User: The target is a DUF3876 domain-containing protein from Hymenobacter.

Target sequence: MKSKLNQLLTAVAVLTMVLFTSCSSNSGTAQFLGEWQSVDSPERPHMTIQERGDNLTLLEGKKEYPLTYDKDNHKLTVNTGFGAMDIIYLDEKNHLLVSGEGEYTQVAK

Starting nanobody, numbered sequentially along the chain: QVQLQESGGGLVQPGGSLRLSCAASGRTSGIYYMSWFRQAPGKEREFVAVALRRGGSTFYADSVQGRFTVSRDDAKNTVYLQMNSLKPEDTAVYYCAILVQRSPNRWKLYWGQGTQVTVSA

Predicted starting complex, target first:
Amino acid sequence: MKSKLNQLLTAVAVLTMVLFTSCSSNSGTAQFLGEWQSVDSPERPHMTIQERGDNLTLLEGKKEYPLTYDKDNHKLTVNTGFGAMDIIYLDEKNHLLVSGEGEYTQVAK
Amino acid sequence: QVQLQESGGGLVQPGGSLRLSCAASGRTSGIYYMSWFRQAPGKEREFVAVALRRGGSTFYADSVQGRFTVSRDDAKNTVYLQMNSLKPEDTAVYYCAILVQRSPNRWKLYWGQGTQVTVSA
């Protein structure tokens, strides 16, 4: 009796893990995460995109900005003092394009 | 799949004006943002202006705000840069860059070959 219960609990745990792993990789935003360096202006402070709870934030220098995910177009939007800017992932290059700034390449980690 | 041709560059005196054009050809469906960058000798390439999708906003680098105007003609797949009150510091190769949305989650950026603008007496 105990071995059948342990087998059932193990099967439920394994099934639960399979379901979680099936759903986790397609959040839509993982490709934006990390540290990014301007291709054209490498001396500019790096741009870091990170998770803060259920949301994404942009850290650049000492400033932190909340990001909005546009899932229909697979892009991020940030509001700065100069208006809204888009952050777009270019999958062929593994670059980000920041409207109004240019391309960023991922810093290796 | 998209070819970009800039034109309209040249030599102009300080205080003068030029109008740049960039025409896209090839597989041009899905053009989204149309923008201008420039690179002066010995300097890094910098953003100049962007015209967001049709009916959208425009944005400018601080150094050109109020002097340059970006516009687009979507029927001709062409972006323009009207440059007024030109200064020697505006001397650069000007590149257009066009962002194309191939599908809701696939984006591709194309760069032109550049057109020279020289501002000097």

Expert: All structures and binding effects here are model predictions, so experiments might show something different.

User: Where does the P104R, N105F, R106L mutant land relative to the starting design, our first template?

Expert: Far below it in predicted binding. In the template's CDR3, P104 grazes target D72, N73 and H74, N105 rests against target H74, and R106 forms a salt bridge with target D91. Losing that bridge may contribute, but the mutant cannot be placed reliably on the target, so the cause is uncertain.

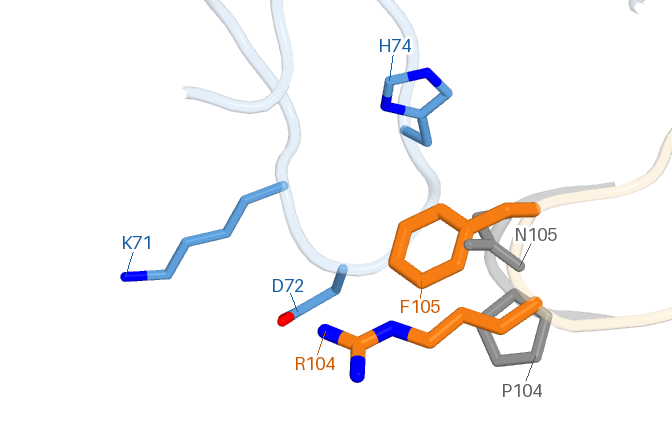
P104R and N105F are laid onto the template's pose near target K71, D72 and H74, with old side chains gray, new ones orange and target residues blue. Only one of the repeated predictions is pictured each time, with dashes for its possible hydrogen bonds; the description keeps to bonds found in a majority of the models.

User: Should the P104K, N105R mutant bind worse than the template?

Expert: No, it is predicted to bind better, and it becomes the template. K104 lies against target D72, which proline only brushes, and R105 keeps the contact with target H74, although binder F37 loses touch with target E101. A positive side chain beside an aspartate plausibly helps, but neither substitution is tested alone.

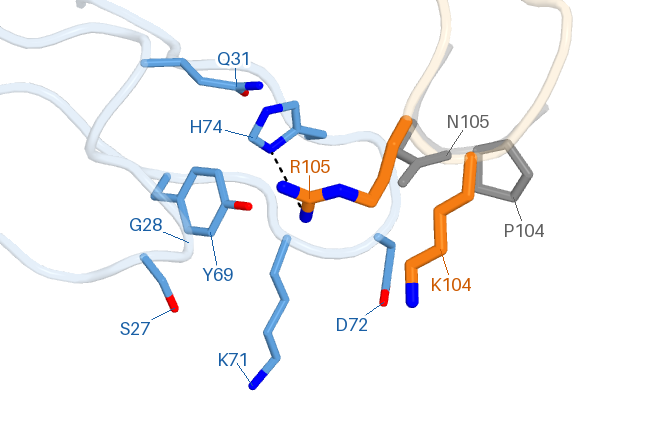
P104K and N105R are shown with target Y69, K71, D72 and H74.

User: After K108R, does the binder attach better than before?

Expert: Yes, it is predicted to attach better, and K108R is carried forward. Lysine at this CDR3 position forms a salt bridge with target E92. Arginine keeps it and also bridges to target D91, probably because its broad guanidinium group can span neighbouring carboxylates.

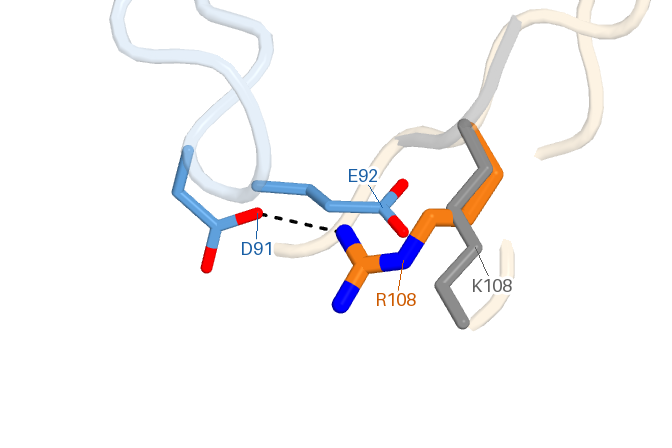
K108R is shown with target D91 and E92.

User: Does R54V make the association less stable?

Expert: No, predicted stability is about the same, and the template keeps R54. Neither arginine nor valine makes a lasting target contact from this CDR2 position, which probably explains the indifference.

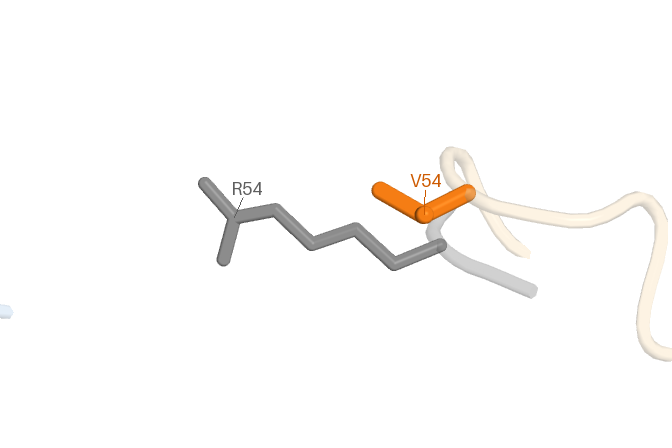
R54V is shown, with no target residue close enough to draw.

User: Where does the S29E, Y33E, L52N mutant land relative to the template?

Expert: Above it in predicted binding, so it is the new template. In CDR1, position 29 has no steady contact either way. Y33 lies against target D86 and S99 and hydrogen-bonds to D86, whereas E33 bonds to S99 and puts its negative charge near D86. In CDR2, N52 just reaches that aspartate, which leucine does not.

Like charges should repel, but there are gains elsewhere: binder Y32 hydrogen-bonds to target D86, binder F37 regains target E101, and binder L99 meets target I88. These may outweigh the repulsion, though no single substitution can take the credit.

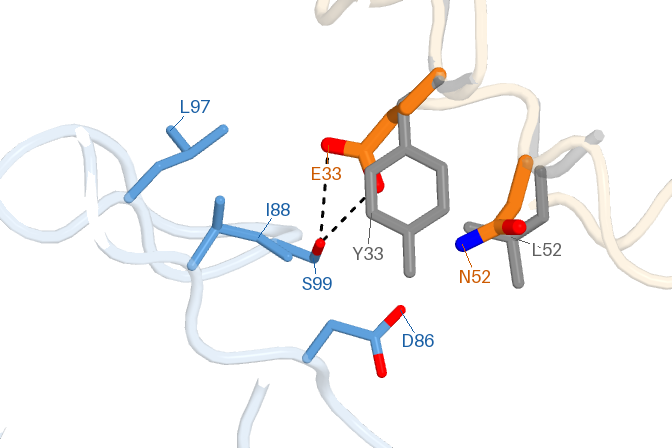
Y33E and L52N are shown with target D86, I88, L97 and S99.

User: Should the L99A, W107A, R108N mutant bind worse than this template?

Expert: Yes, it is predicted to bind far worse, and no dependable bound structure emerges. In the template's CDR3, L99 covers target I88 and L97, W107 lies across target N73, K75 and I88, and R108 pairs with target D91 and E92. Removing hydrophobic bulk and charge together probably takes away much of the loop's grip.

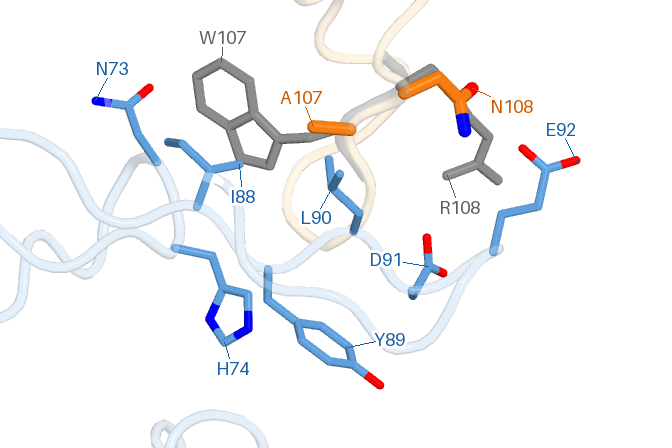
W107A and R108N are laid onto the template's pose near target N73, I88, D91 and E92.

User: With R105Q and L109R, does the binder attach better?

Expert: No, predicted attachment is far weaker. Q105 still touches target H74 but lacks the hydrogen bond that R105 makes to it in this template. In CDR3, R109 keeps leucine's contacts with target L90, L97 and E103 and adds a salt bridge to E103, while binder W111 loses its hydrogen bond to that glutamate. Placing a charge against leucines may cost more than the bridge returns, even with binder E33 no longer close to target D86.

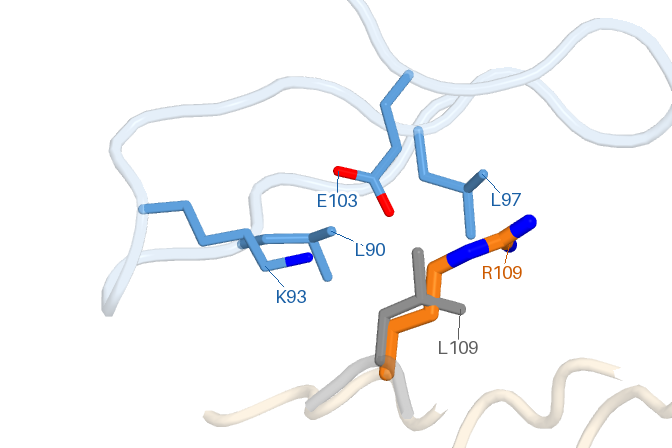
L109R is shown with target L90, K93, L97 and E103.

User: Do Y32F, N52K and R105S make the association less stable?

Expert: No, modelled stability is about the same, and the template stays. F32 lacks the hydroxyl that bonds to target D86, and S105 touches target H74 without a hydrogen bond. Meanwhile, K52 gains a salt bridge to target D86 and a hydrogen bond to the backbone of target A84. The gains and losses may cancel.

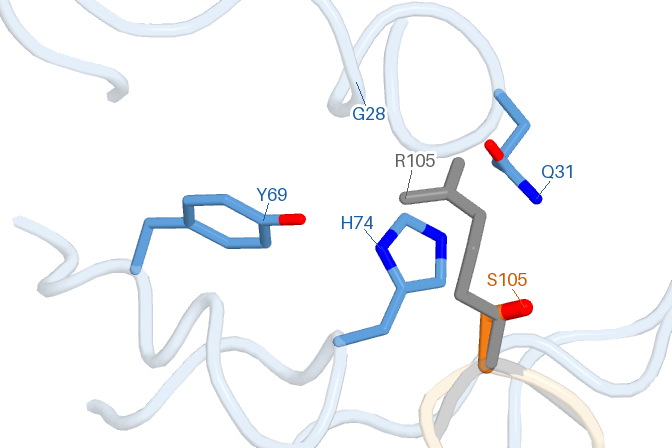
R105S is shown with target G28, Q31, Y69 and H74.

User: Where does the E33K, R105Y mutant land against the template?

Expert: Below it in the predictions. K33 replaces the repulsion at target D86 with a salt bridge, but gives up the hydrogen bond to target S99. Y105 touches target H74 without bonding to it. Binder Y32 also loses its bond to target D86, and binder F37 leaves target E101, so the new charge pair apparently fails to cover the losses.

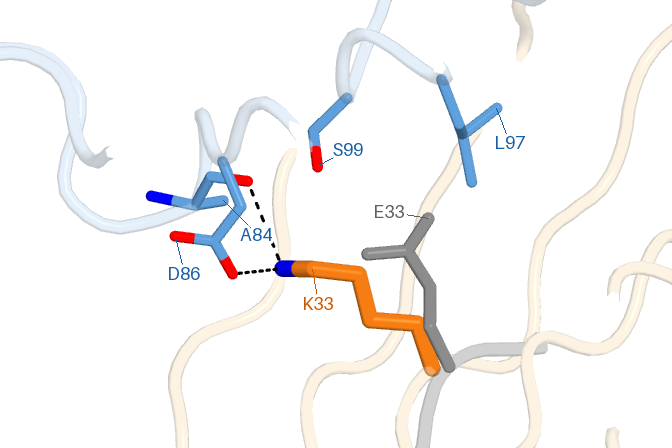
E33K is shown with target A84, D86, L97 and S99.

User: Should we expect the R105T, R108G mutant to bind worse?

Expert: Yes, it is expected to bind far worse. T105 stays against target H74 without the hydrogen bond, while G108 loses the salt bridges to target D91 and E92 and merely skims target L90. Since a small polar residue at 105 is tolerated in the mutant containing R105S, R108G is the likelier cause, though it is not isolated.

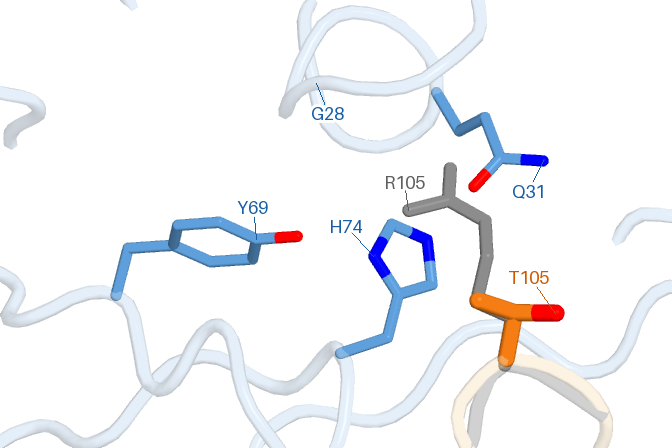
R105T is shown with target G28, Q31, Y69 and H74.

User: After W107N alone, does the binder attach better?

Expert: No, it is predicted to attach far less well. Tryptophan hydrogen-bonds to the backbone of target N73 and spreads over target N73, K75 and I88. Asparagine keeps the I88 contact and instead bonds to target Y89 and D91 through backbone interactions. Binder Y32 switches from target D86 to K75, binder R106 meets target D91, and binder Q101 loses its bond to target N73. The new polar contacts seem a poor replacement for the broad indole ring.

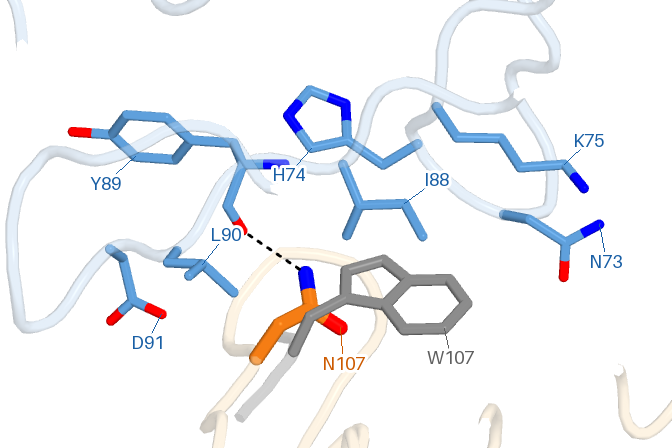
W107N is shown with target N73, K75, I88, Y89 and D91.

User: Do E33L, K104S and W107M make the association less stable?

Expert: Yes, it is computed to be far less stable, with no trustworthy placement on the target. Leucine cannot make E33's side-chain bond to target S99, serine lacks K104's charge beside target D72, and methionine lacks W107's ring and hydrogen-bond donor. Given W107N, losing tryptophan is a plausible main cause.

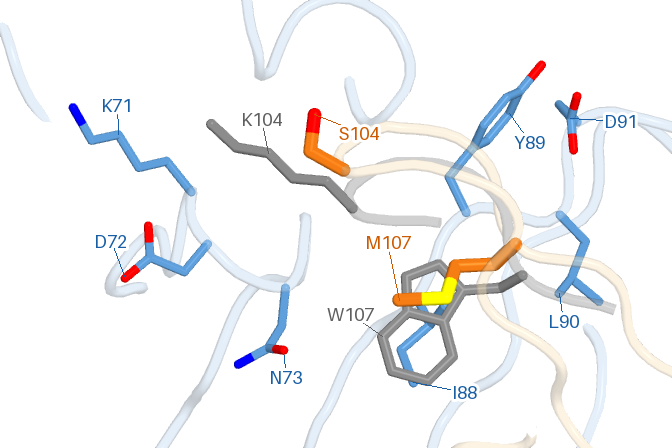
W107M and K104S are shown with target D72, N73 and I88.

User: Where does the Y32K, Q101T mutant land relative to the template?

Expert: Far below it in predicted binding. In the template, Y32 hydrogen-bonds to target D86, and Q101 in CDR3 to target N73. Threonine may be too short to keep the latter bond, but the mutant's binding geometry is too uncertain to show what happens.

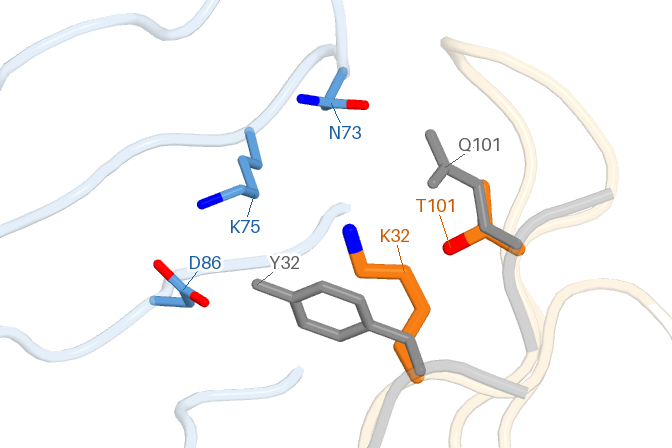
Y32K and Q101T are laid onto the template's pose near target N73, K75 and D86.

User: Should the F59H, Q101Y mutant bind worse than the template?

Expert: Yes, predicted binding is worse. F59 in CDR2 rests on target G100, a contact that histidine does not hold. Y101 only brushes target D72 and N73, without glutamine's hydrogen bond. The loop's other contacts shift too: binder R105 bonds to target Y69 and binder R106 meets target D91, but binder K104 and W107 lose target D72 and K75, respectively. Either substitution could be responsible.

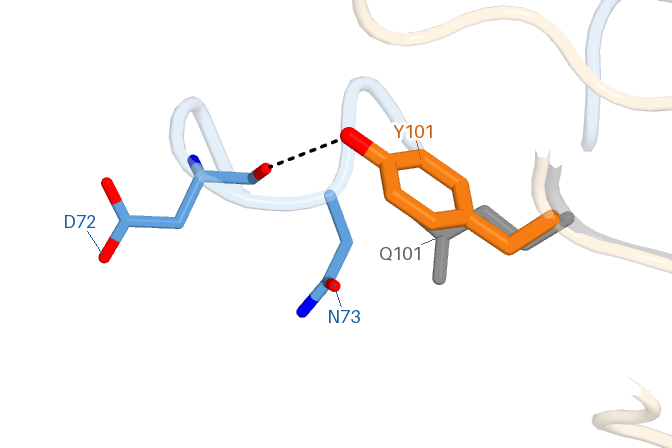
Q101Y is shown with target D72 and N73.

User: With K104Y and R108W, does the binder attach better?

Expert: No, modelled attachment is far weaker. Y104 keeps the contact with target D72 and adds target K71 and H74, including a bond to the K71 backbone. W108 still touches target E92 but cannot form arginine's salt bridges, and binder Y32, F37 and F59 each lose an interaction. Aromatic bulk apparently cannot stand in for positive charge beside these acidic residues.

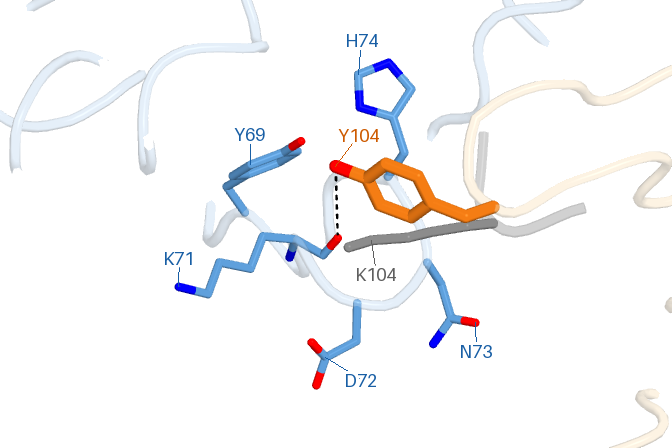
K104Y is shown with target K71, D72 and H74.

User: Does L109A make the association less stable?

Expert: Yes, predicted stability falls. Leucine reaches target L90, L97 and E103, while alanine reaches only L90, and binder F59 also comes away from target G100. A methyl group is probably too small to cover this largely hydrophobic patch.

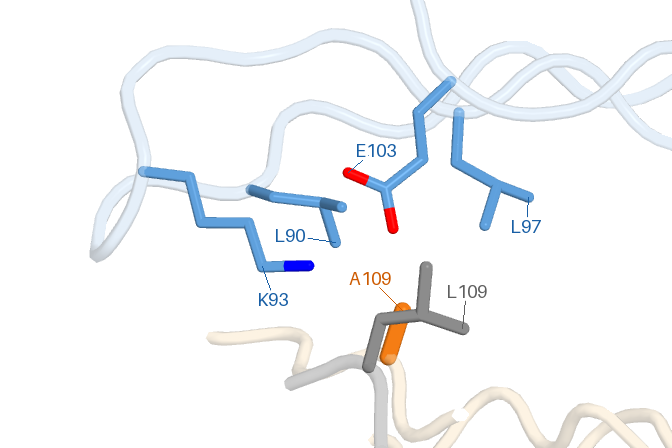
L109A is shown with target L90, K93, L97 and E103.

User: Where does the E33D, R108L, L109F mutant land?

Expert: Below the template in predicted binding. The shorter D33 loses the bond to target S99, and L108 touches target E92 without any salt bridge. F109 preserves leucine's contacts and adds a backbone hydrogen bond with target K93. Binder Y32 moves from target D86 to K75, while binder F37 and W107 lose some packing. Binder R106 gains a salt bridge to target E92, which may soften the loss of R108.

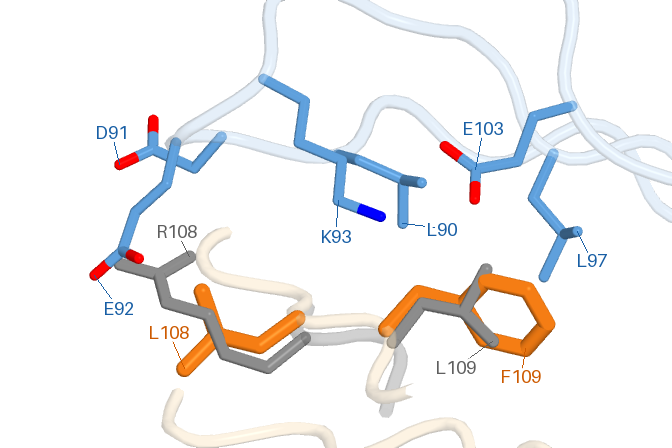
L109F and R108L are shown with target L90, D91, E92, K93, L97 and E103.

User: Should the N52F, L99F, L109F mutant bind worse?

Expert: Yes, it is predicted to bind far worse, with no reliable bound arrangement. In the template, N52 sits at the edge of target D86, and L99 and L109 both touch target L97. Phenylalanine fits at 109 in the previous mutant, so crowding from the additional rings is possible, but there are no contacts to confirm it.

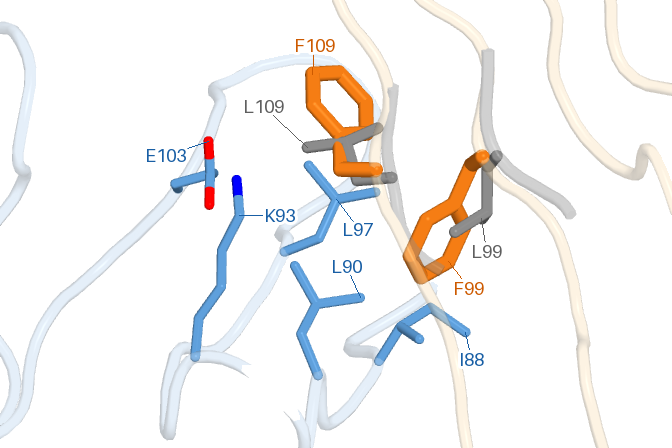
L99F and L109F are laid onto the template's pose near target I88, L90 and L97.

User: After F59Y, Q101M and R105P, does the binder attach better?

Expert: No, it is expected to attach less well. Y59 keeps the contact with target G100, but M101 loses the hydrogen bond to target N73, and P105 leaves target H74 for N73. Binder K104 and W107 also lose target D72 and K75, respectively. Missing hydrogen bonds and a loop constrained by proline could both contribute.

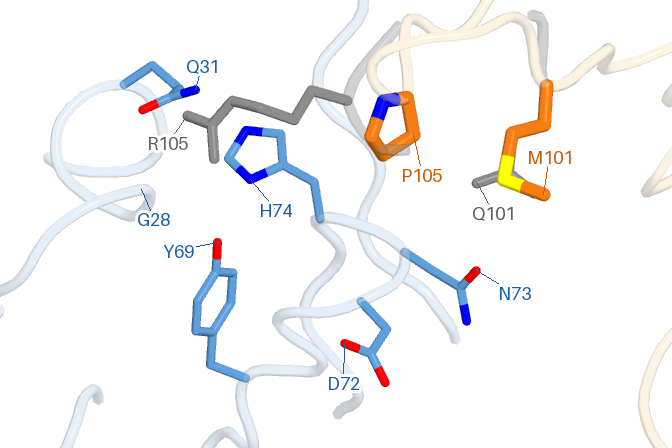
R105P and Q101M are shown with target Y69, D72, N73 and H74.

User: Which design comes out best overall?

Expert: The template carrying S29E, Y33E, L52N, P104K, N105R and K108R. It is predicted to bind far better than the start, and its interface is modelled with confidence.

Final sequence: QVQLQESGGGLVQPGGSLRLSCAASGRTEGIYEMSWFRQAPGKEREFVAVANRRGGSTFYADSVQGRFTVSRDDAKNTVYLQMNSLKPEDTAVYYCAILVQRSKRRWRLYWGQGTQVTVSA

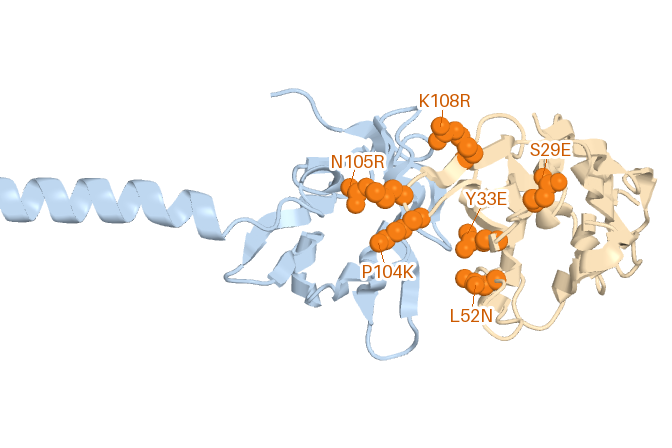
The final complex is shown with the target pale blue, the binder pale orange and side chains that differ from the start as orange spheres.

User: What does this target want from a binder?

Expert: The predictions favor a CDR3 that combines hydrophobic cover with positive charge. Single substitutions give the clearest evidence: tryptophan at 107 across target N73, K75 and I88, arginine at 108 against target D91 and E92, and a leucine-sized hydrophobic side chain at 109 on target L90 and L97.

Combined substitutions give weaker support to binder L99 on target I88 and L97, binder Q101 bonding to target N73, and binder K104 and R105 beside target D72 and H74. In CDR1, the favored design has Y32 and E33 hydrogen-bonding to target D86 and S99. Binder F37, F47 and F59 cover the target stretch from G100 to G102, binder E44 and R45 meet target D40, and binder W111 bonds to target E103, although the framework positions among these are untested.

The predictions argue against shrinking 107 or 109 and against removing the charge at 108. More tentatively, they disfavor a charge at 109, replacing Q101, or placing aromatic rings at both 99 and 109. They also favor judging a new salt bridge by what is lost around it, since mutants that gain one at 33, 52 or 109 are predicted to bind no better than the template.